# Reshaping a minibinder against ComJ

A phenylalanine on a loop of competence protein J (ComJ) marks the site approached by this 68-residue helical minibinder. Nearby, strands and loops offer a mixture of acidic and nonpolar side chains. All structures and binding effects here are model predictions, and experiments might show something different.

Target sequence: MENSKNQMVDLLISHNQILVRSRAYSEKLSQWGKENIEQGAVIHKDYVIFDPLPEEAFGANVFLKLTDNFVMDENTQRCIVTPFYINNSNNVEVASAAEQFKINIKFDTSLYDLYYEICEDDEVFYKFTFVPAEIPTVAKYLMDDPWGGEKDKALKLGFL

Starting binder: SETEGMSEEELEEFFKRRRARRKRLYEMFRKMMYDLGIHDEDAIVEMFYEILVAGGEDEVERLLKEYQ

The binder's first helix runs from target Met8, past Asp10, to that phenylalanine, Phe58. Its second helix meets target Leu12, His15 and Ala98. Each candidate below carries a few binder mutations and is compared with the template, the best design up to that point.

## The two contact helices

The predicted effect of F15H, K23Y and E46L on binding is detrimental, so the starting design remains the template. In helix 1, histidine at position 15 gains a hydrogen bond to target Asn61 but loses the phenylalanine's contact with target Met8. Binder Tyr23 leaves target Phe58, and Leu46 in helix 2 cannot replace the glutamate's hydrogen bond to target His15. The salt bridge from binder Arg18 to target Asp10 also disappears. Any of these losses could contribute.

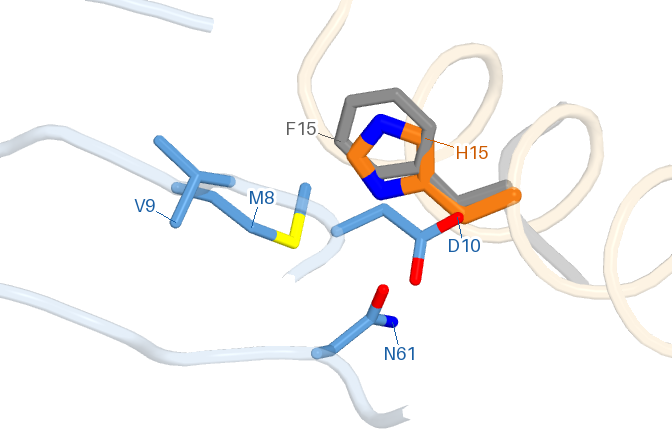
F15H beside target Met8, Val9, Asp10 and Asn61, with the old side chain gray, the new one orange and target residues blue. These views use one predicted model apiece and draw its polar contacts as dashes; the description keeps to bonds found in a majority of the models.

With E12I, D42E and E46D, the design likely ranks above the template as a binder, and it becomes the new template. Binder Ile12 touches target Met8 and Phe63 just as the glutamate did, but a hydrocarbon plausibly suits those nonpolar partners better than a charge. Binder Glu42 and Asp46 only graze target His15, and the hydrogen bond from position 46 is gone. Since the mutations arrive together, the isoleucine's role remains an inference.

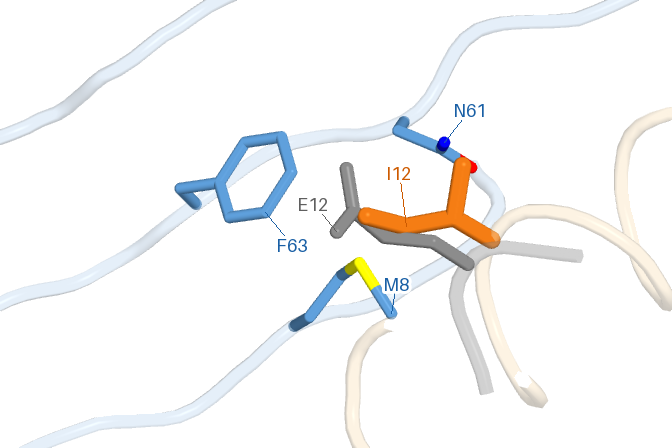
E12I with target Met8, Asn61 and Phe63.

If the template receives K23A, Y26F and A43E, it is expected to bind more strongly, and all three are carried forward. Binder Ala23 rests against target Phe58, which the lysine had only brushed, while Phe26 keeps the tyrosine's contact with that ring. Removing a charge and a hydroxyl may give it more suitable surroundings. Binder position 43 makes no lasting contact, though neighboring Glu42 now hydrogen-bonds to target His15.

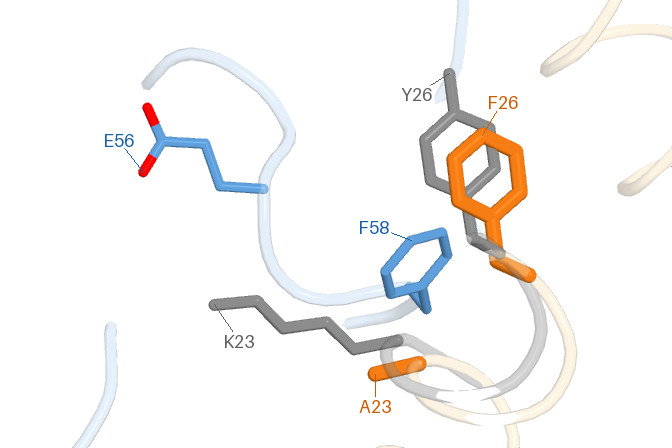
K23A and Y26F near target Glu56 and Phe58.

## The start of helix 1 and the later helices

Should E8Q and L11F be adopted, the target is predicted to be held far more weakly, so neither is kept. In the template, binder Glu8 lies against target Phe63 and binder Leu11 against target Met8. The candidate cannot be placed reliably on ComJ, leaving no new contacts to interpret. A rigid ring might crowd the methionine, but the lost charge could also matter.

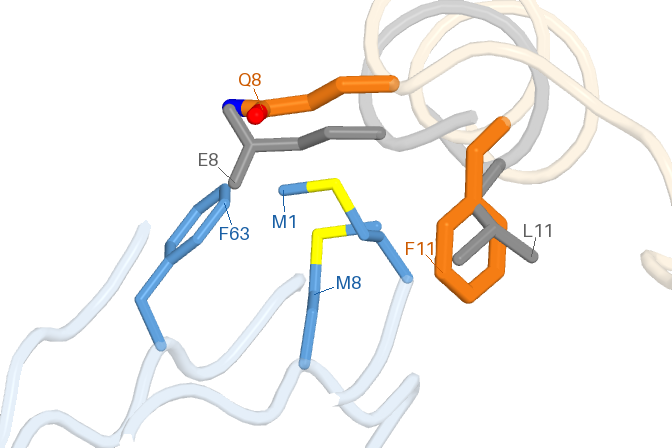
E8Q and L11F with target Met1, Met8 and Phe63.

The computed effect of V45L, V60A and L64I is favorable, and this candidate becomes the template. One carbon longer than valine, binder Leu45 reaches from helix 2 to target Glu56, while binder Asp46 loses its packing against target His15. Binder positions 60 and 64, in helix 3, have no stable contact with ComJ before or after. Any contribution from them presumably comes through the binder's own fold.

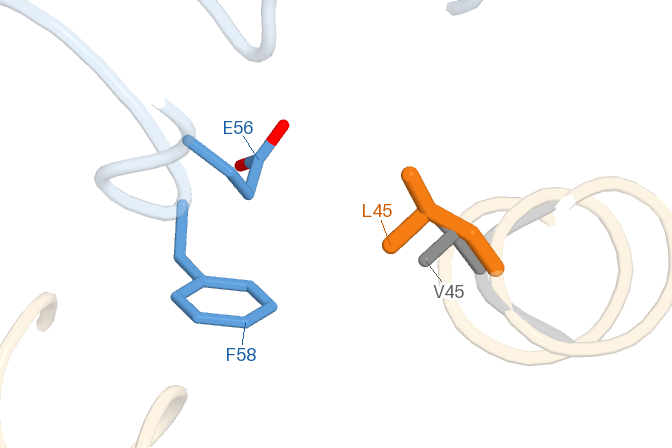
V45L beside target Glu56 and Phe58.

## Along the target's strands

With E8Y, F15V and E42Y, the candidate likely ranks far below the template and is set aside. No dependable binding arrangement emerges. In the template, binder Glu8 touches target Met1 and Phe63, binder Phe15 spans target Met8 and Asp10, and binder Glu42 bonds to target His15. Valine has less reach than phenylalanine and is a poorer helix former, which may account for part of the loss.

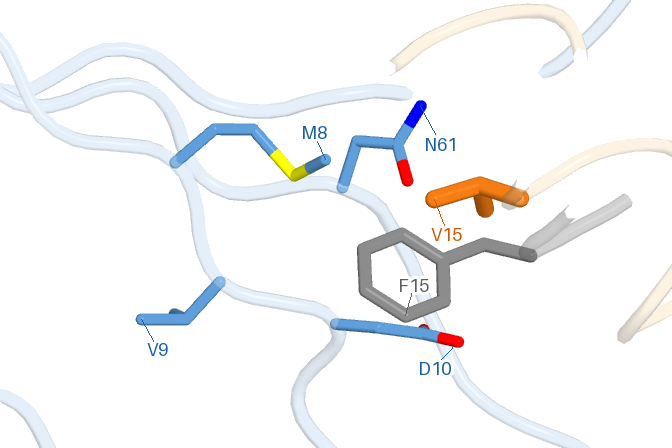
F15V with target Met8, Val9, Asp10 and Asn61.

If F15D, R18H and R22I are introduced, the binder is predicted to bind much less strongly, and the template stands. Binder Arg18 and Arg22 both form salt bridges with target Asp10, and Arg22 also hydrogen-bonds to the backbone of target Phe58. The candidate's placement is uncertain, but the chemistry suggests a reason: two positive partners for the target's aspartate vanish while a negative charge arrives beside it.

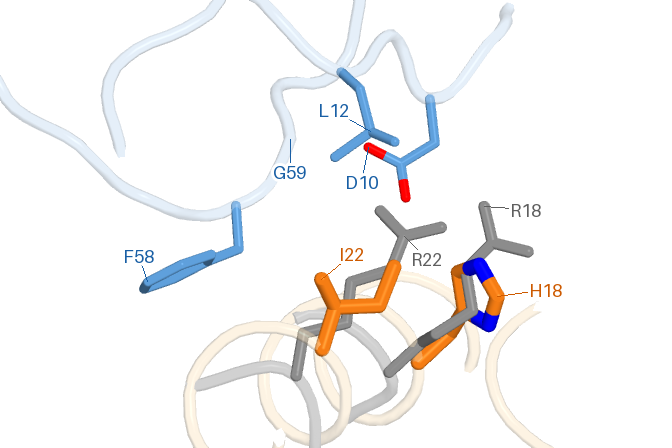
R22I and R18H laid onto the template's pose, with target Asp10, Leu12, Phe58 and Gly59.

Should F15I, K16M and E42D be adopted, the modelled grip on the target is far weaker, and they are dropped. The binder again finds no convincing position. Isoleucine removes the ring lying across the target strand, methionine cannot make binder Lys16's salt bridge to target Asp122, and aspartate shortens the reach toward target His15. Suspicion gathers around replacing binder Phe15, although it has not been changed alone.

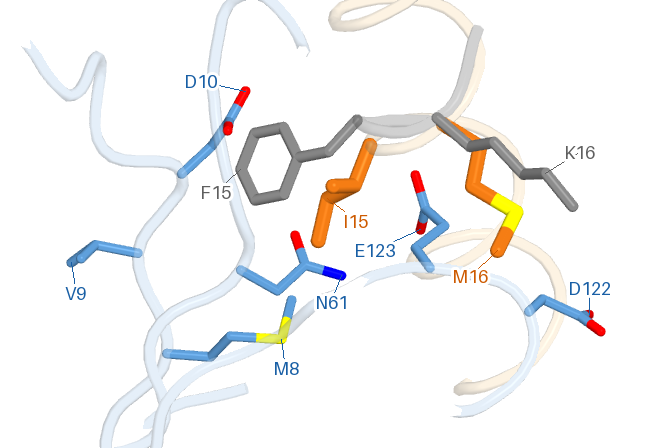
K16M and F15I laid onto the template's pose, near target Met8, Asp10, Asp122 and Glu123.

## Around the Phe58 loop

The predicted effect of E27P and E50A is favorable, and both join the template. Neither position, in helices 1 and 2 respectively, touches ComJ consistently before or after. Elsewhere, binder Leu45, Asp46 and Val53 gain packing against target Phe58, His15 and Glu99, respectively. A small shift of the helices is possible, but the contacts do not explain how these mutations help. Proline usually disrupts helices, so this result makes a poor general rule.

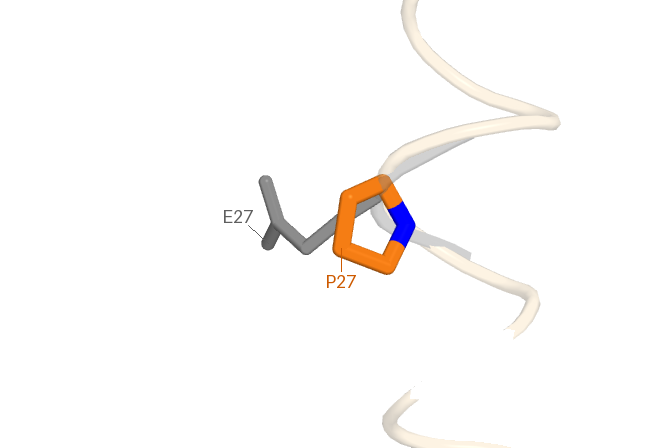
E27P, with no target residue close enough to be drawn.

With F26Y, E42D and F48Y, the candidate likely ranks alongside the template, which is retained. The rings at binder positions 26 and 48 both stay against target Phe58, so the added hydroxyls appear to be tolerated. Binder Asp42 loses the glutamate's hold on target His15 at no evident net cost, suggesting that this hydrogen bond is dispensable.

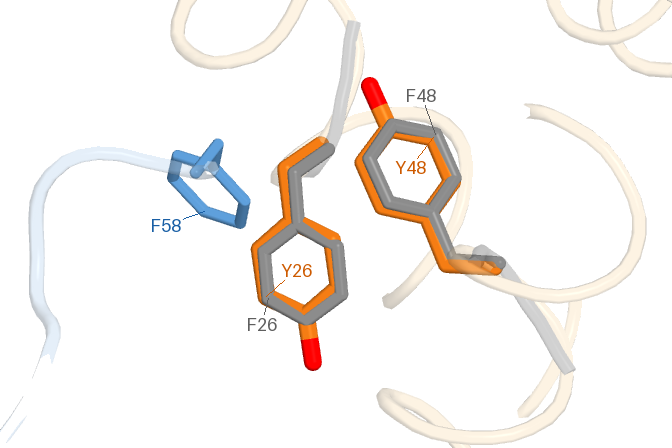
F26Y and F48Y around target Phe58.

## The acidic patch and its borders

If the template takes L11I, K16G and R19N, it is expected to bind far less strongly, so it stays unchanged. Binder Arg19 bridges target Asp10 and Glu123, hydrogen-bonds to target Asn61 and lies along target residues 58 to 60. Short, neutral asparagine is unlikely to do all that. Glycine removes the charge facing target Asp122 and may loosen helix 1, while isoleucine changes the shape offered to target Met8. The resulting complex is too uncertain to separate these effects.

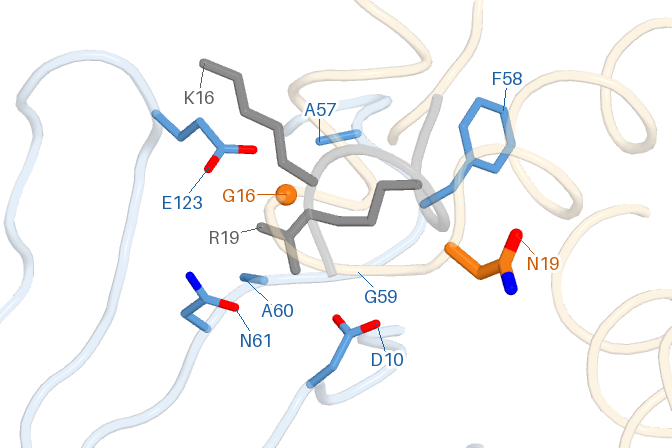
R19N and K16G laid onto the template's pose, near target Asp10, Phe58, Asn61 and Glu123.

Should K16R, E42Y and L52E be adopted, the target is predicted to be held more weakly, and none is kept. Despite its positive charge, binder Arg16 loses the lysine's salt bridge to target Asp122 and merely skims target Glu123. Binder Tyr42 leaves target His15. In helix 2, Glu52 hardly reaches target Leu12, where the leucine had packed, so a charge seems a poor substitute for that nonpolar contact.

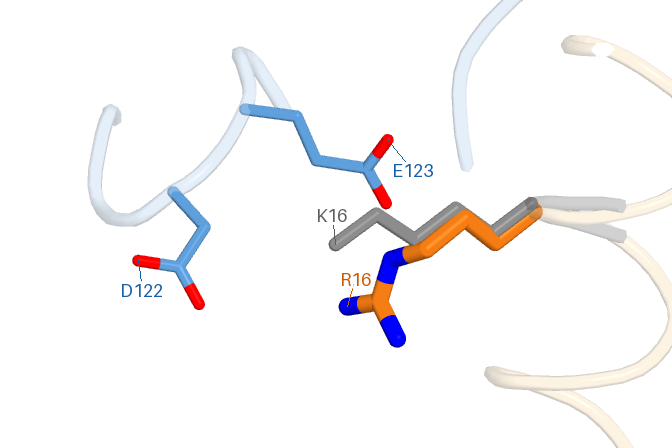
K16R beside target Asp122 and Glu123.

The computed effect of E8K, R18A and A23S is strongly detrimental, leaving the template in place. Lysine reverses the charge beside target Met1 and Phe63, alanine removes a salt bridge to target Asp10, and serine puts a hydroxyl where binder Ala23 met target Phe58. The missing salt bridge is a plausible cause, but without a trustworthy arrangement of the two proteins, the blame cannot be assigned.

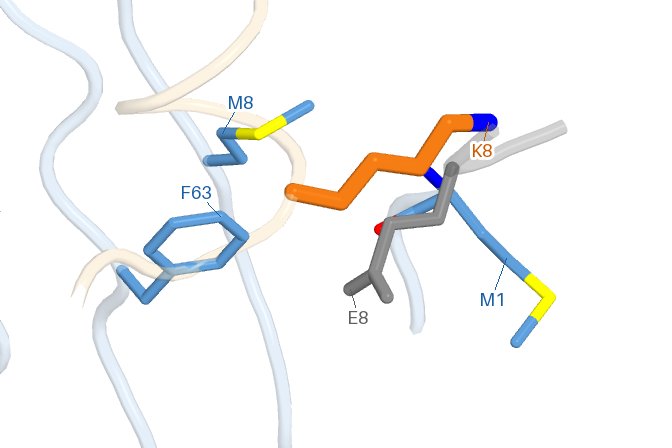
E8K laid onto the template's pose, with target Met1, Met8 and Phe63.

With M6K, R19F and Y49F, the binder likely ranks far below the template, and the candidate is discarded. It also sits differently on ComJ. Binder Phe19 now meets target Ile135 and Thr137, while Phe49 trades the tyrosine's target partners, Leu12, Ser14, Phe58 and Ala98, for a patch including Pro83 and Pro136. Binder loop position 6 loses a faint contact with target Met1. Losing the arginine's polar network may release the binder from its site, and fresh contacts elsewhere need not mean progress.

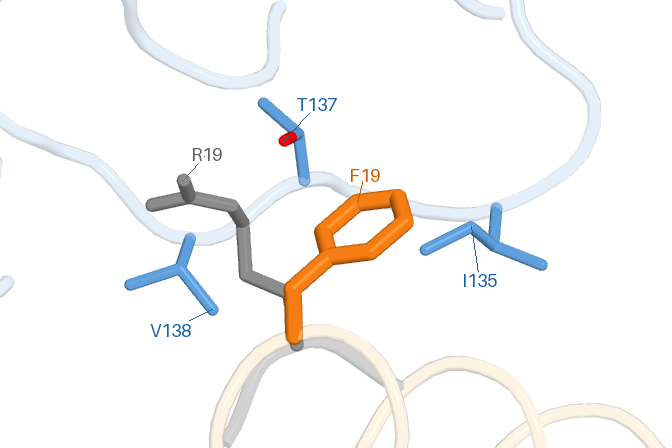
R19F near target Ile135, Thr137 and Val138, with the old binder laid onto the new pose.

If L11P and L52R are introduced, the binder is predicted to bind less strongly, so both are left behind. Binder Arg52 gains salt bridges to target Asp10 and Glu99 but gives up packing against target Leu12. Binder Pro11 scarcely meets target Met8 and may disturb helix 1, and binder Phe48 loses target Phe58. The added charge pairs apparently fail to offset these changes.

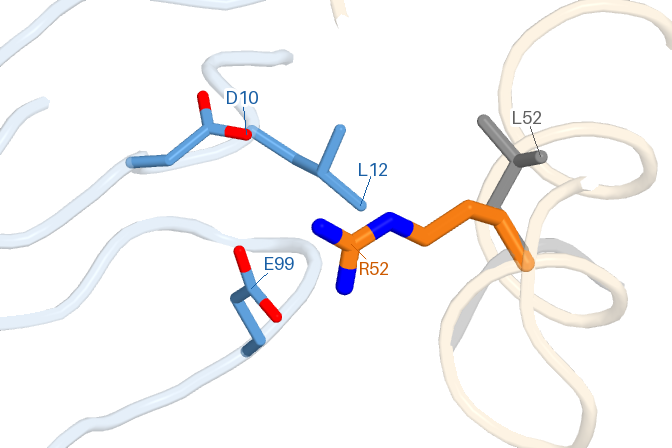
L52R with target Asp10, Leu12 and Glu99.

Should R19Y, E42D and F48L be adopted, the target is expected to be held far more weakly, and the template remains. The binder relocates again, with Tyr19 against target Ile135 and Thr137. Binder Asp42 pairs with target Lys45 but lies near the like charge of target Asp46, while binder Leu48 leaves target Phe58 and grazes Pro136. Both aromatic replacements of binder Arg19 accompany such a move, suggesting that the arginine helps specify the site.

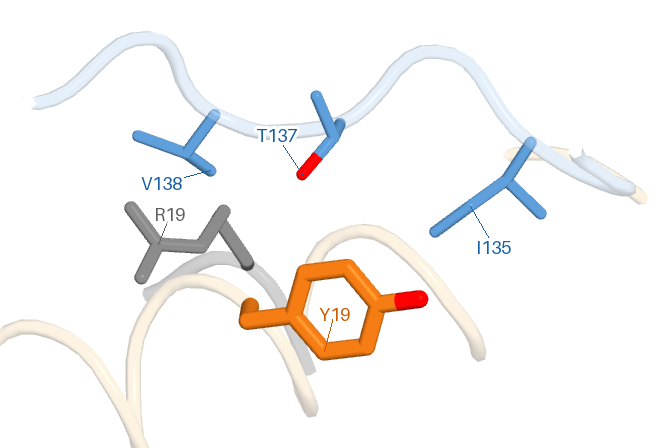
R19Y near target Ile135, Thr137 and Val138, with the old binder laid onto the new pose.

The predicted effect of L11T, E42Q and L52M is about neutral, so the template is kept. Binder Thr11 still touches target Met8, and binder Met52 preserves the nonpolar contact with target Leu12. Binder Gln42 rests against target His15 without the glutamate's hydrogen bond. Keeping the same packing partners may be why so little changes.

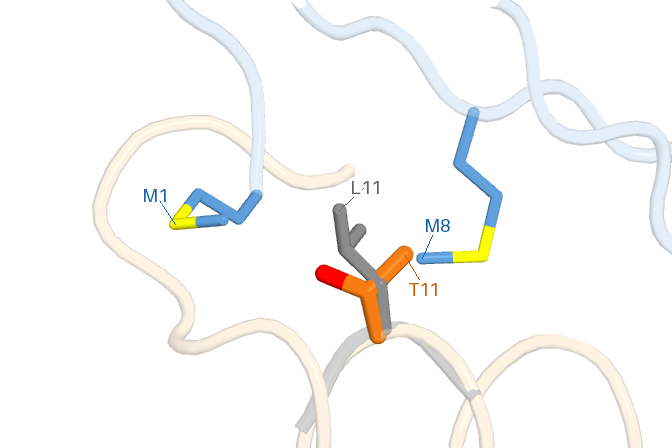
L11T beside target Met1 and Met8.

## The whole interface

The best design is the template formed when E27P and E50A are added. It also carries E12I, K23A, Y26F, D42E, A43E, V45L, E46D, V60A and L64I. Its interface is modelled with confidence, and its predicted binding is far better than that of the starting design.

Final binder: SETEGMSEEELIEFFKRRRARRARLFPMFRKMMYDLGIHDEEEILDMFYAILVAGGEDEAERLIKEYQ

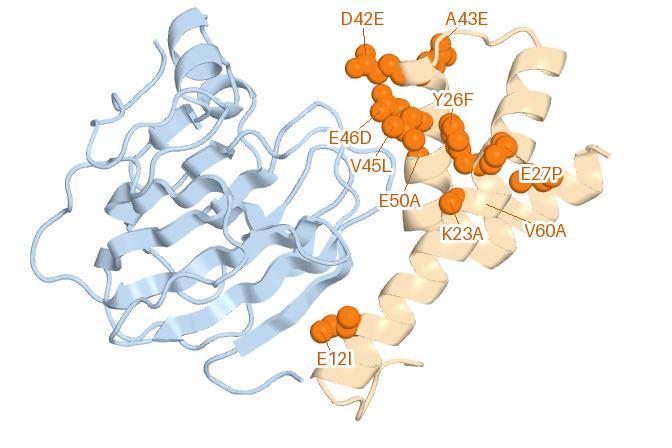
The final complex, with the target pale blue, the binder pale orange and side chains that differ from the start as orange spheres.

The predictions favor a positively charged center on helix 1: binder Arg18, Arg19 and Arg22 around target Asp10, with Arg19 also reaching target Glu123 and Lys16 pairing with target Asp122. On one side, they favor binder Phe15 and a nonpolar residue at position 12 over target Met8, with leucine or threonine tolerated at position 11. On the other, they favor enclosing target Phe58 with binder Ala23, Leu45 and aromatic rings at 26, 48 and 49. Target Leu12 is best matched by leucine or methionine at binder position 52, while position 42 appears more forgiving.

The predictions argue against removing the arginines, replacing binder Phe15, placing a charge at position 52 or putting phenylalanine or proline at position 11. Every candidate that alters binder Glu8 also fares poorly. Because all the mutations come in groups, these preferences are inferences, best supported where several candidates agree, as at binder Phe15 and Arg19.